Substitutions in a minibinder against a Bacillota phospholipid-binding protein

The target was a phospholipid-binding protein of the PBP family, from Bacillota.

Target sequence: MKIKILNLSEGYLADDYSKYAKQELKREGVPFVSFPIEFTNLPNNTKSVALTFIDYDSVPVCGFPWIHWLASDISPKKNILAENSSDINNAEFIQGCNSWISPLANIDNPKIIHQYGGPTPPDKDHDYTLTVYALDKELNLKNGYFLNEFIRASKDHILEKVEITVKGRK

Starting binder sequence: SLFELVRLSAEAGDKEKALKYLRQAMHKVYEENGTNNAKIIKAQEEYLALFPPSLRDDAKKVINEAYVEKMGP

Computed backbone of the complex, before any changes:
Amino acid sequence: MKIKILNLSEGYLADDYSKYAKQELKREGVPFVSFPIEFTNLPNNTKSVALTFIDYDSVPVCGFPWIHWLASDISPKKNILAENSSDINNAEFIQGCNSWISPLANIDNPKIIHQYGGPTPPDKDHDYTLTVYALDKELNLKNGYFLNEFIRASKDHILEKVEITVKGRK
Amino acid sequence: SLFELVRLSAEAGDKEKALKYLRQAMHKVYEENGTNNAKIIKAQEEYLALFPPSLRDDAKKVINEAYVEKMGP
């Protein structure tokens, strides 16, 4: 299985998906336009695709990893998620709750916390980890699901997972 | 102090100044407290309490946006 993030510049997310996005591409300061992703060579028995997009370099900033995107029940017949595929009004898959719900940011708008909520690294360039899972079943989680629910539901159903990193500019 | 500037502006009903000073004050709170989440949340509550009910939604939005701007991962 091979995963490719499109529209990178020297390993960095483009401005439209991150901190330097124009104001019309942000909600309450959070970038909401998801980057395009290509999936190739999925295992033959794949019934669904899922992903997590997590900042581990956030621990020195706020004390814990920051979840930027959770998605599941993505069709294995898709070979690309287009730009802004995470828009909750048009998404063709289930999305979990990101860390913008934290009491620190205190955001409750589903158009922010239940879809892609992009990088805004404050102290230095951060490495963001995209993990893509090829699963042997659909998970049938509900929109707004939490990372721990995904971990438990997917645990014994992972055919293959691939991690790649992308840089978010300070 | 930025706390007093926010308090006086909010009491005077000067929405534009109060929210401007609030954003500056919250940036400083976030810079000074780092990973001390309890102090950050307490400061957010204390600054929000300076605003009359009619301005609290606007003030909360500024407090949260300032967190994203200064601390957002």

All structures and binding outcomes described here were predicted by computation, and none came from an assay.

Step 1 evaluated Ile40Ser + Ile41Val + Asn64Gln in the starting binder, which greatly hurt predicted binding. Both isoleucines had rested against target Leu104, whereas Ser40 only grazed it and Val41 lay against target Pro103 instead. Gln64 kept a hydrogen bond to the backbone of target Asn106 but lost the one to Ala105. Reduced hydrophobic cover around the leucine was a plausible cause, and the starting design remained the current lead.

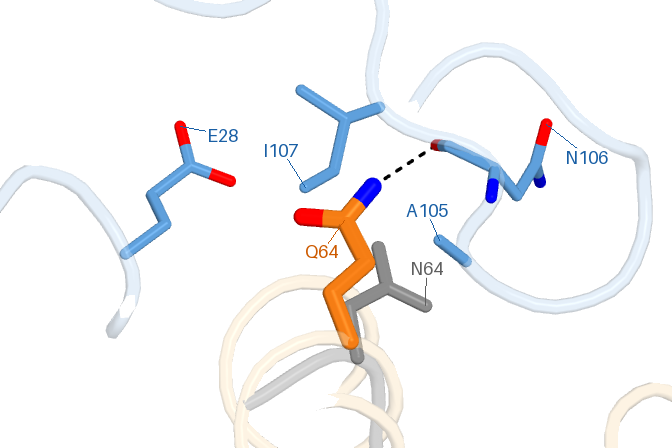
Asn64Gln, with the old side chain in gray, the new one in orange, and target Glu28, Ala105, Asn106 and Ile107 in blue. These views use one predicted model apiece and draw its polar contacts as dashes; some don't hold up in repeat predictions, and the text doesn't count them.

Step 2 examined Asn37Met + Gly72Trp + Pro73Met, and modelled binding was sharply diminished. The variant could not be placed reliably on the target. Binder Asn37 had hydrogen-bonded to the backbone of target Cys62, a role that methionine suits poorly, while Gly72 and Pro73 had held target Thr120 through their backbones. Losing the amide or crowding the tail could each have been responsible.

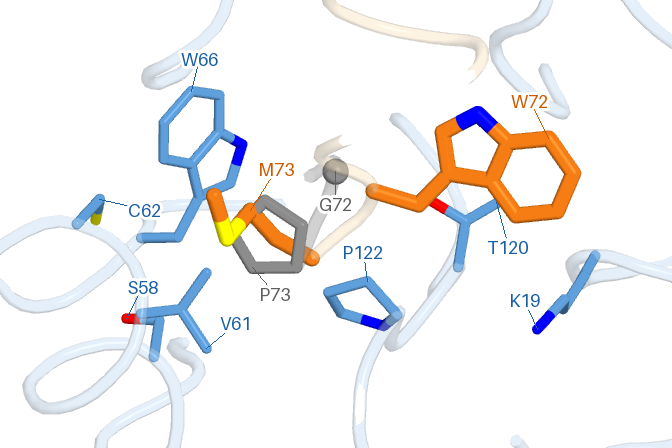
Pro73Met and Gly72Trp, with target residues including Ser58, Trp66 and Thr120.

In step 3, Thr35Val + Glu65Tyr + Tyr67His produced looser predicted binding than the current lead. Val35 still lay against target Val61 and Cys62, His67 still met target Leu104 and Ala105, and Tyr65 reached target Gly29 as well as Glu28. These largely preserved contacts did not explain the decline.

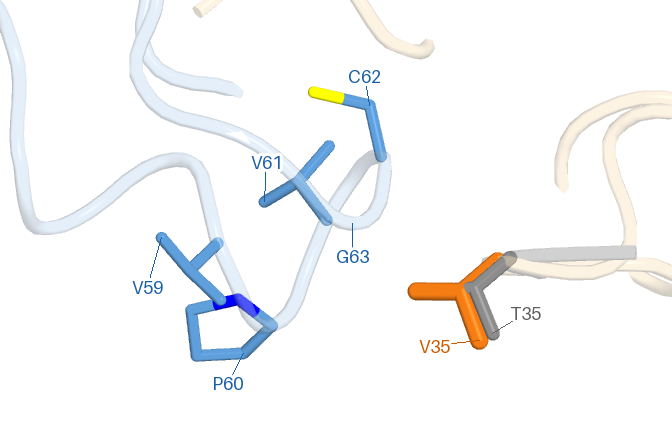
Thr35Val beside the target stretch from Val59 to Gly63.

With Gly34Glu + Asn37Gly + Lys60Glu in step 4, computed affinity fell steeply, and no dependable binding arrangement emerged. Binder Gly34 and Lys60 had only brushed the target. Removing the Asn37 side chain, which had engaged target Cys62 and Leu104, was therefore a likely contributor, although the added negative charge may also have mattered.

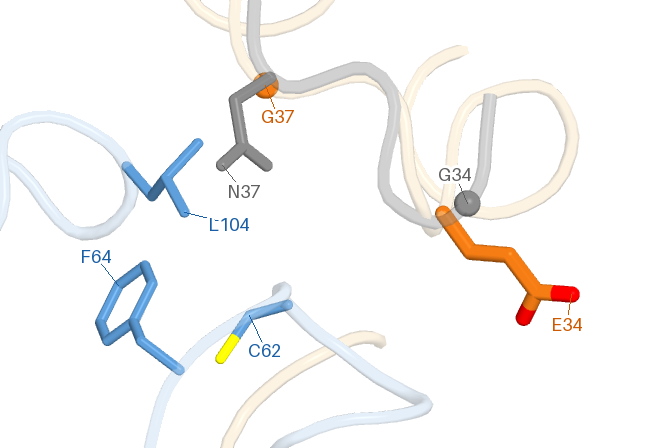
Asn37Gly and Gly34Glu, with target Cys62, Phe64 and Leu104.

When Thr35Met + Asn37Leu + Ile41Tyr + Val68Ile was made in step 5, predicted binding went far down. The binder's placement became uncertain, so new contacts could not be assigned. Leucine resembles asparagine in size but lacks the amide that had bonded to target Cys62. The other substitutions all enlarged side chains already touching the target, which may have crowded the interface.

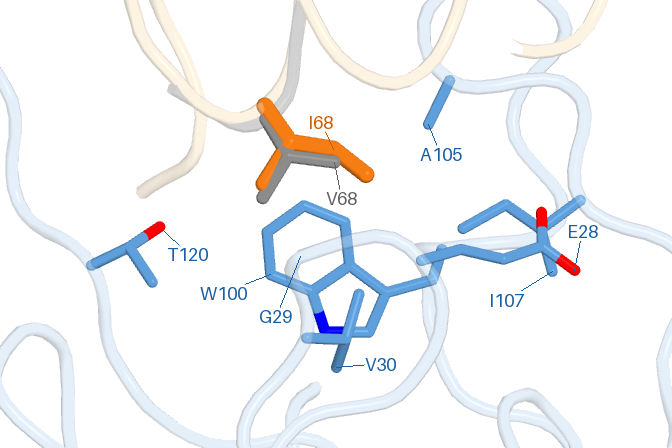
Val68Ile, with target residues including Gly29, Val30 and Trp100.

Step 6 evaluated Ile40Val + Glu65Tyr + Val68Thr + Gly72Asn, which badly hurt modelled binding. Binder Val68 had nestled against target Gly29, Val30 and Trp100, but the more polar Thr68 only skimmed target Glu28 and Gly29. Asn72 gained a hydrogen bond to target Trp100, while binder Asn37 and Asn64 lost theirs to the target backbone at Cys62 and Ala105, respectively. The losses apparently outweighed the gains.

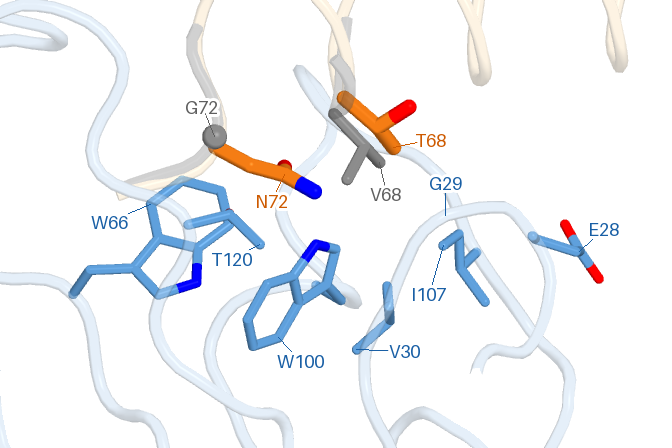
Gly72Asn and Val68Thr, with target residues including Gly29, Val30, Trp100 and Thr120.

Step 7 examined Tyr67Phe + Val68Ala. Predicted binding was enhanced, and this variant became the current lead. Phe67 kept the contacts with target Leu104 and Ala105 and added Trp66 and Trp100, while Ala68 let go of target Val30. Binder Asn64 traded its hydrogen bonds to the target backbone for one to target Glu28, and binder Lys60 bonded to the backbone of target Asn106. Dropping the hydroxyl and trimming the neighbour may have let the ring settle among nonpolar groups, but neither substitution was tested alone.

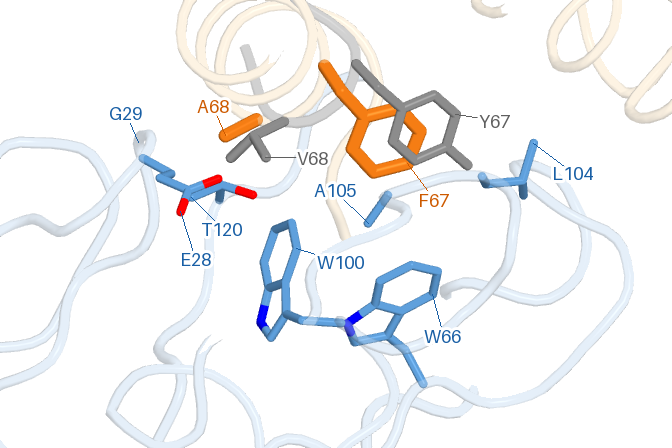
Val68Ala and Tyr67Phe, with target residues including Gly29, Trp66, Trp100 and Leu104.

In step 8, Asn37Asp + Lys61Leu + Glu65Lys + Glu69Lys gave much looser computed binding than the current lead, with no trustworthy model of the complex. Aspartate has nearly the shape of asparagine, but it is charged and its side chain normally cannot donate a hydrogen bond. That may have suited the backbone of target Cys62 poorly, though the other substitutions also altered charge.

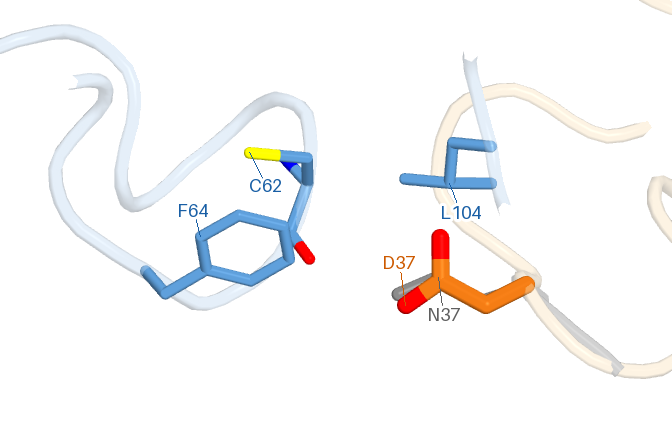
Asn37Asp laid onto the earlier design's pose, with target Cys62, Phe64 and Leu104.

With Ile40Pro + Ala68Glu in step 9, expected affinity fell sharply. Glu68 formed hydrogen bonds to target Trp100 and Thr120, yet Pro40 scarcely reached target Leu104 and binder Phe67 lost contact with target Trp100. Proline could have distorted the binder's third helix, and shielding a carboxylate from water could have cost more than its new bonds returned.

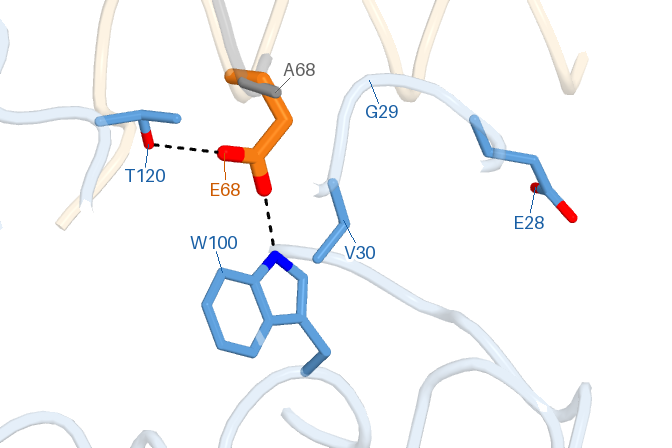
Ala68Glu, with target Glu28, Gly29, Val30, Trp100 and Thr120.

When Glu65Tyr + Pro73Phe was made in step 10, predicted binding went down. Tyr65 added contact with target Gly29, and Phe73 extended onto target Val61 and Cys62. However, binder Phe67 and Ala68 both left target Trp100, and binder Gly72 lost its backbone hydrogen bond to target Thr120. The larger rings may have gained their contacts by displacing their neighbours.

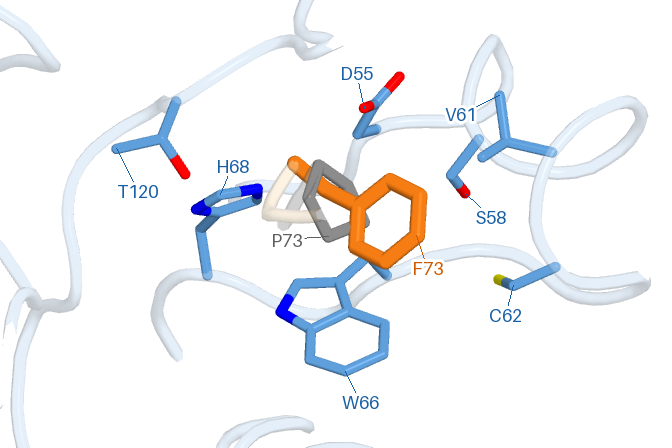
Pro73Phe, with target residues including Ser58, Val61, Cys62, Trp66 and Thr120.

Step 11 evaluated Arg23Lys + Glu65Val + Gly72Ser, which helped modelled binding, and all three were carried into the current lead. Ser72 kept the backbone hydrogen bond to target Thr120, added another through its hydroxyl and leaned against target Trp100, which binder Phe67 and Ala68 no longer touched. Val65 stayed beside target Glu28 without the negative charge of glutamate, and binder position 23 made no lasting contact. The added bond and reduced repulsion were both plausible contributors.

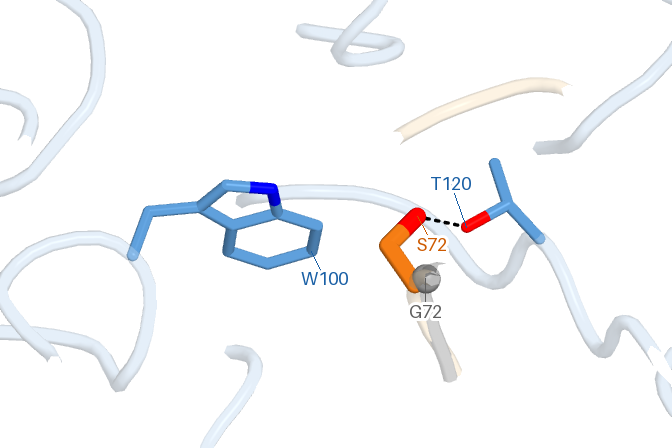
Gly72Ser, with target Trp100 and Thr120.

Step 12 examined Gln44Glu + Lys61Leu + Phe67Tyr, and predicted binding was greatly diminished. Binder Gln44 had hydrogen-bonded to the backbone of target Leu104, whereas Glu44, lacking the amide donor, made no stable contact. Leu61 hardly reached target Glu28, and Tyr67 lost the contact with target Trp66. Binder Asn37 also lost its bond to target Cys62, so the damage was probably spread over several sites.

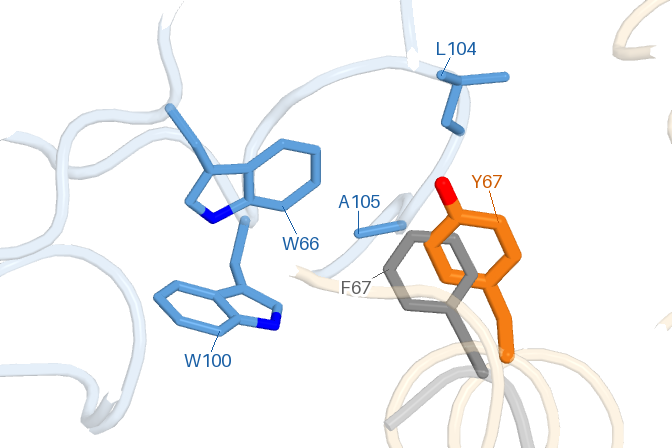
Phe67Tyr, with target Trp66, Trp100, Leu104 and Ala105.

In step 13, Asn37Tyr + Lys60Ala + Pro73Leu produced far looser computed binding than the current lead, and the binder found no well-defined position. The replaced residues had hydrogen-bonded to the target backbone at Cys62, Ala105 and Thr120, respectively. Tyrosine may have been too bulky, alanine had no side-chain donor, and leucine would have left the tail more flexible, but these effects could not be separated.

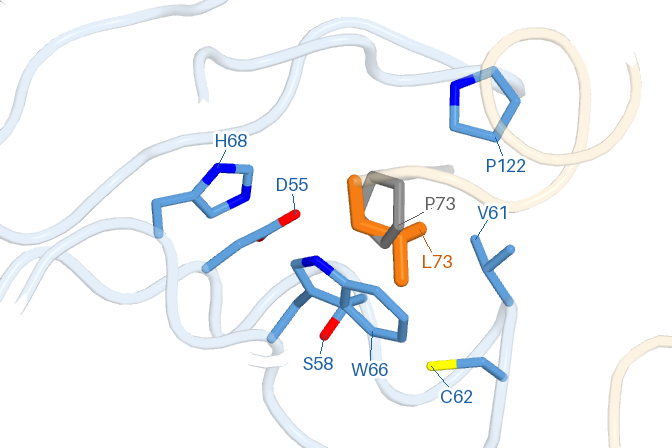
Pro73Leu, with target residues including Asp55, Ser58, Trp66 and His68.

With Ile63Met + Val65Glu + Phe67Ile + Ala68Val in step 14, predicted affinity fell a long way. Ile67 touched only target Ala105, giving up the ring's contacts with target Trp66 and Leu104. Glu65 put a negative charge back near target Glu28 and made little contact with it. Val68 added target Thr120, and Met63 had no steady partner. Lost aromatic packing and renewed repulsion were both reasonable explanations.

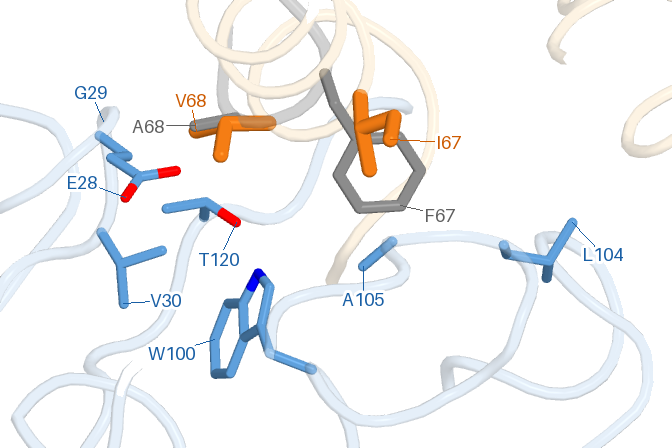
Ala68Val and Phe67Ile, with target residues including Gly29, Leu104, Ala105 and Thr120.

When Ala12Thr + Leu19Phe + Val29Ile + Thr35Ser was made in step 15, modelled binding went up, and the variant became the current lead. The first three substitutions lay in the binder's first two helices and made no lasting target contact. Ser35, like the threonine before it, only brushed target Pro60 and Val61. Binder Met71 shifted from target Leu104 to Val61, and binder Pro73 gained a backbone hydrogen bond to target Thr120. An indirect adjustment of the fold was possible, but the contacts singled out no cause.

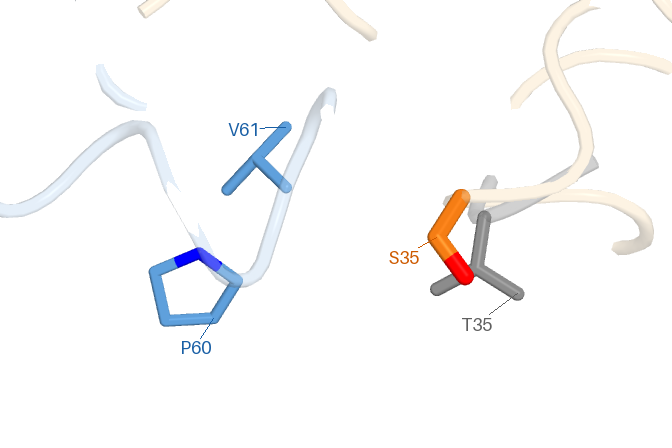
Thr35Ser, with target Pro60 and Val61.

Step 16 evaluated Ile41Leu + Val65Ala + Phe67Met + Pro73Ala, which severely hurt predicted binding and left the complex without a reliable structure. Binder Ile41 had fitted against target Pro103 and Leu104, and binder Phe67 and Pro73 had both met target Trp66. Every replacement was still nonpolar, which suggested that shape and rigidity mattered as well as hydrophobicity.

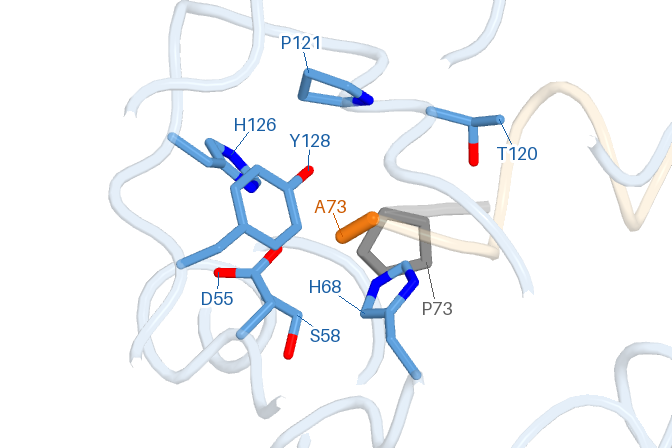
Pro73Ala, with target residues including Asp55, Ser58, Thr120 and Tyr128.

Step 17 examined Ser35Ala + Asn37Ser + Ile40Val + Lys61Met, and computed binding was much diminished. Ser37 preserved the hydrogen bond to target Cys62, Val40 and Met61 kept their partners, and Ala35 gained a backbone bond to target Val61. Elsewhere, binder Lys60 and Pro73 each lost a hydrogen bond, to target Ala105 and Thr120 respectively. This mixed exchange did not fully explain so large a drop.

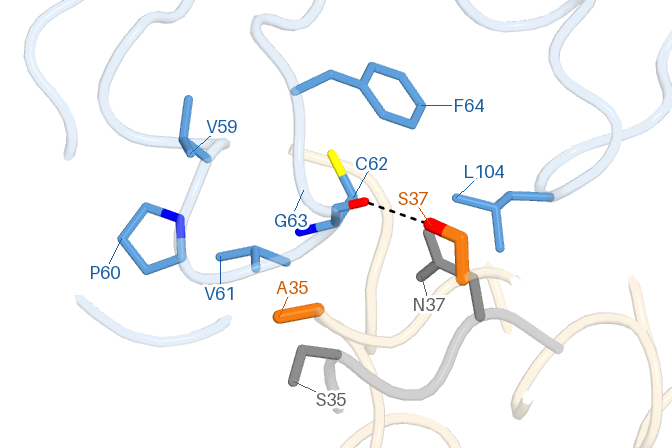
Asn37Ser and Ser35Ala, with target residues including Val61, Cys62 and Leu104.

The best design overall came from step 15, with predicted binding far better than that of the start. It carried Ala12Thr + Leu19Phe + Arg23Lys + Val29Ile + Thr35Ser + Glu65Val + Tyr67Phe + Val68Ala + Gly72Ser, and its interface was modelled with confidence.

Final binder sequence: SLFELVRLSAETGDKEKAFKYLKQAMHKIYEENGSNNAKIIKAQEEYLALFPPSLRDDAKKVINVAFAEKMSP

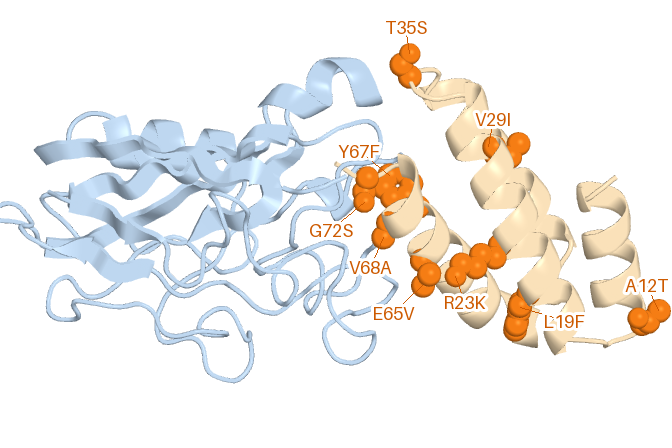
The whole final complex, with the target in pale blue, the binder in pale orange and side chains that differ from the start as orange spheres.

Since every step combined substitutions, the preferences at individual positions remained inferences. The predictions favored a binder that surrounded target Leu104 with the hydrophobic side chains of Ile40, Ile41 and Phe67, with the phenyl ring also reaching target Trp66. Around this patch they favored polar side chains able to bond to the target backbone: binder Asn37 to Cys62, Gln44 to Leu104 and Lys60 to Ala105. Toward the binder's C-terminus, they favored an uncharged Val65 beside target Glu28, a small Ala68 against target Gly29, and a compact tail in which Ser72 and Pro73 bonded to target Thr120 while resting on target Trp100 and Trp66, respectively.

The predictions weighed most consistently against replacing binder Asn37, since every variant that did so fared far worse, even when serine kept the hydrogen bond. They also disfavored combinations that shrank or reshaped binder Ile40 or Ile41, replaced Phe67, put glutamate at binder positions 44, 65 or 68, or exchanged Pro73 for either a larger or a smaller residue.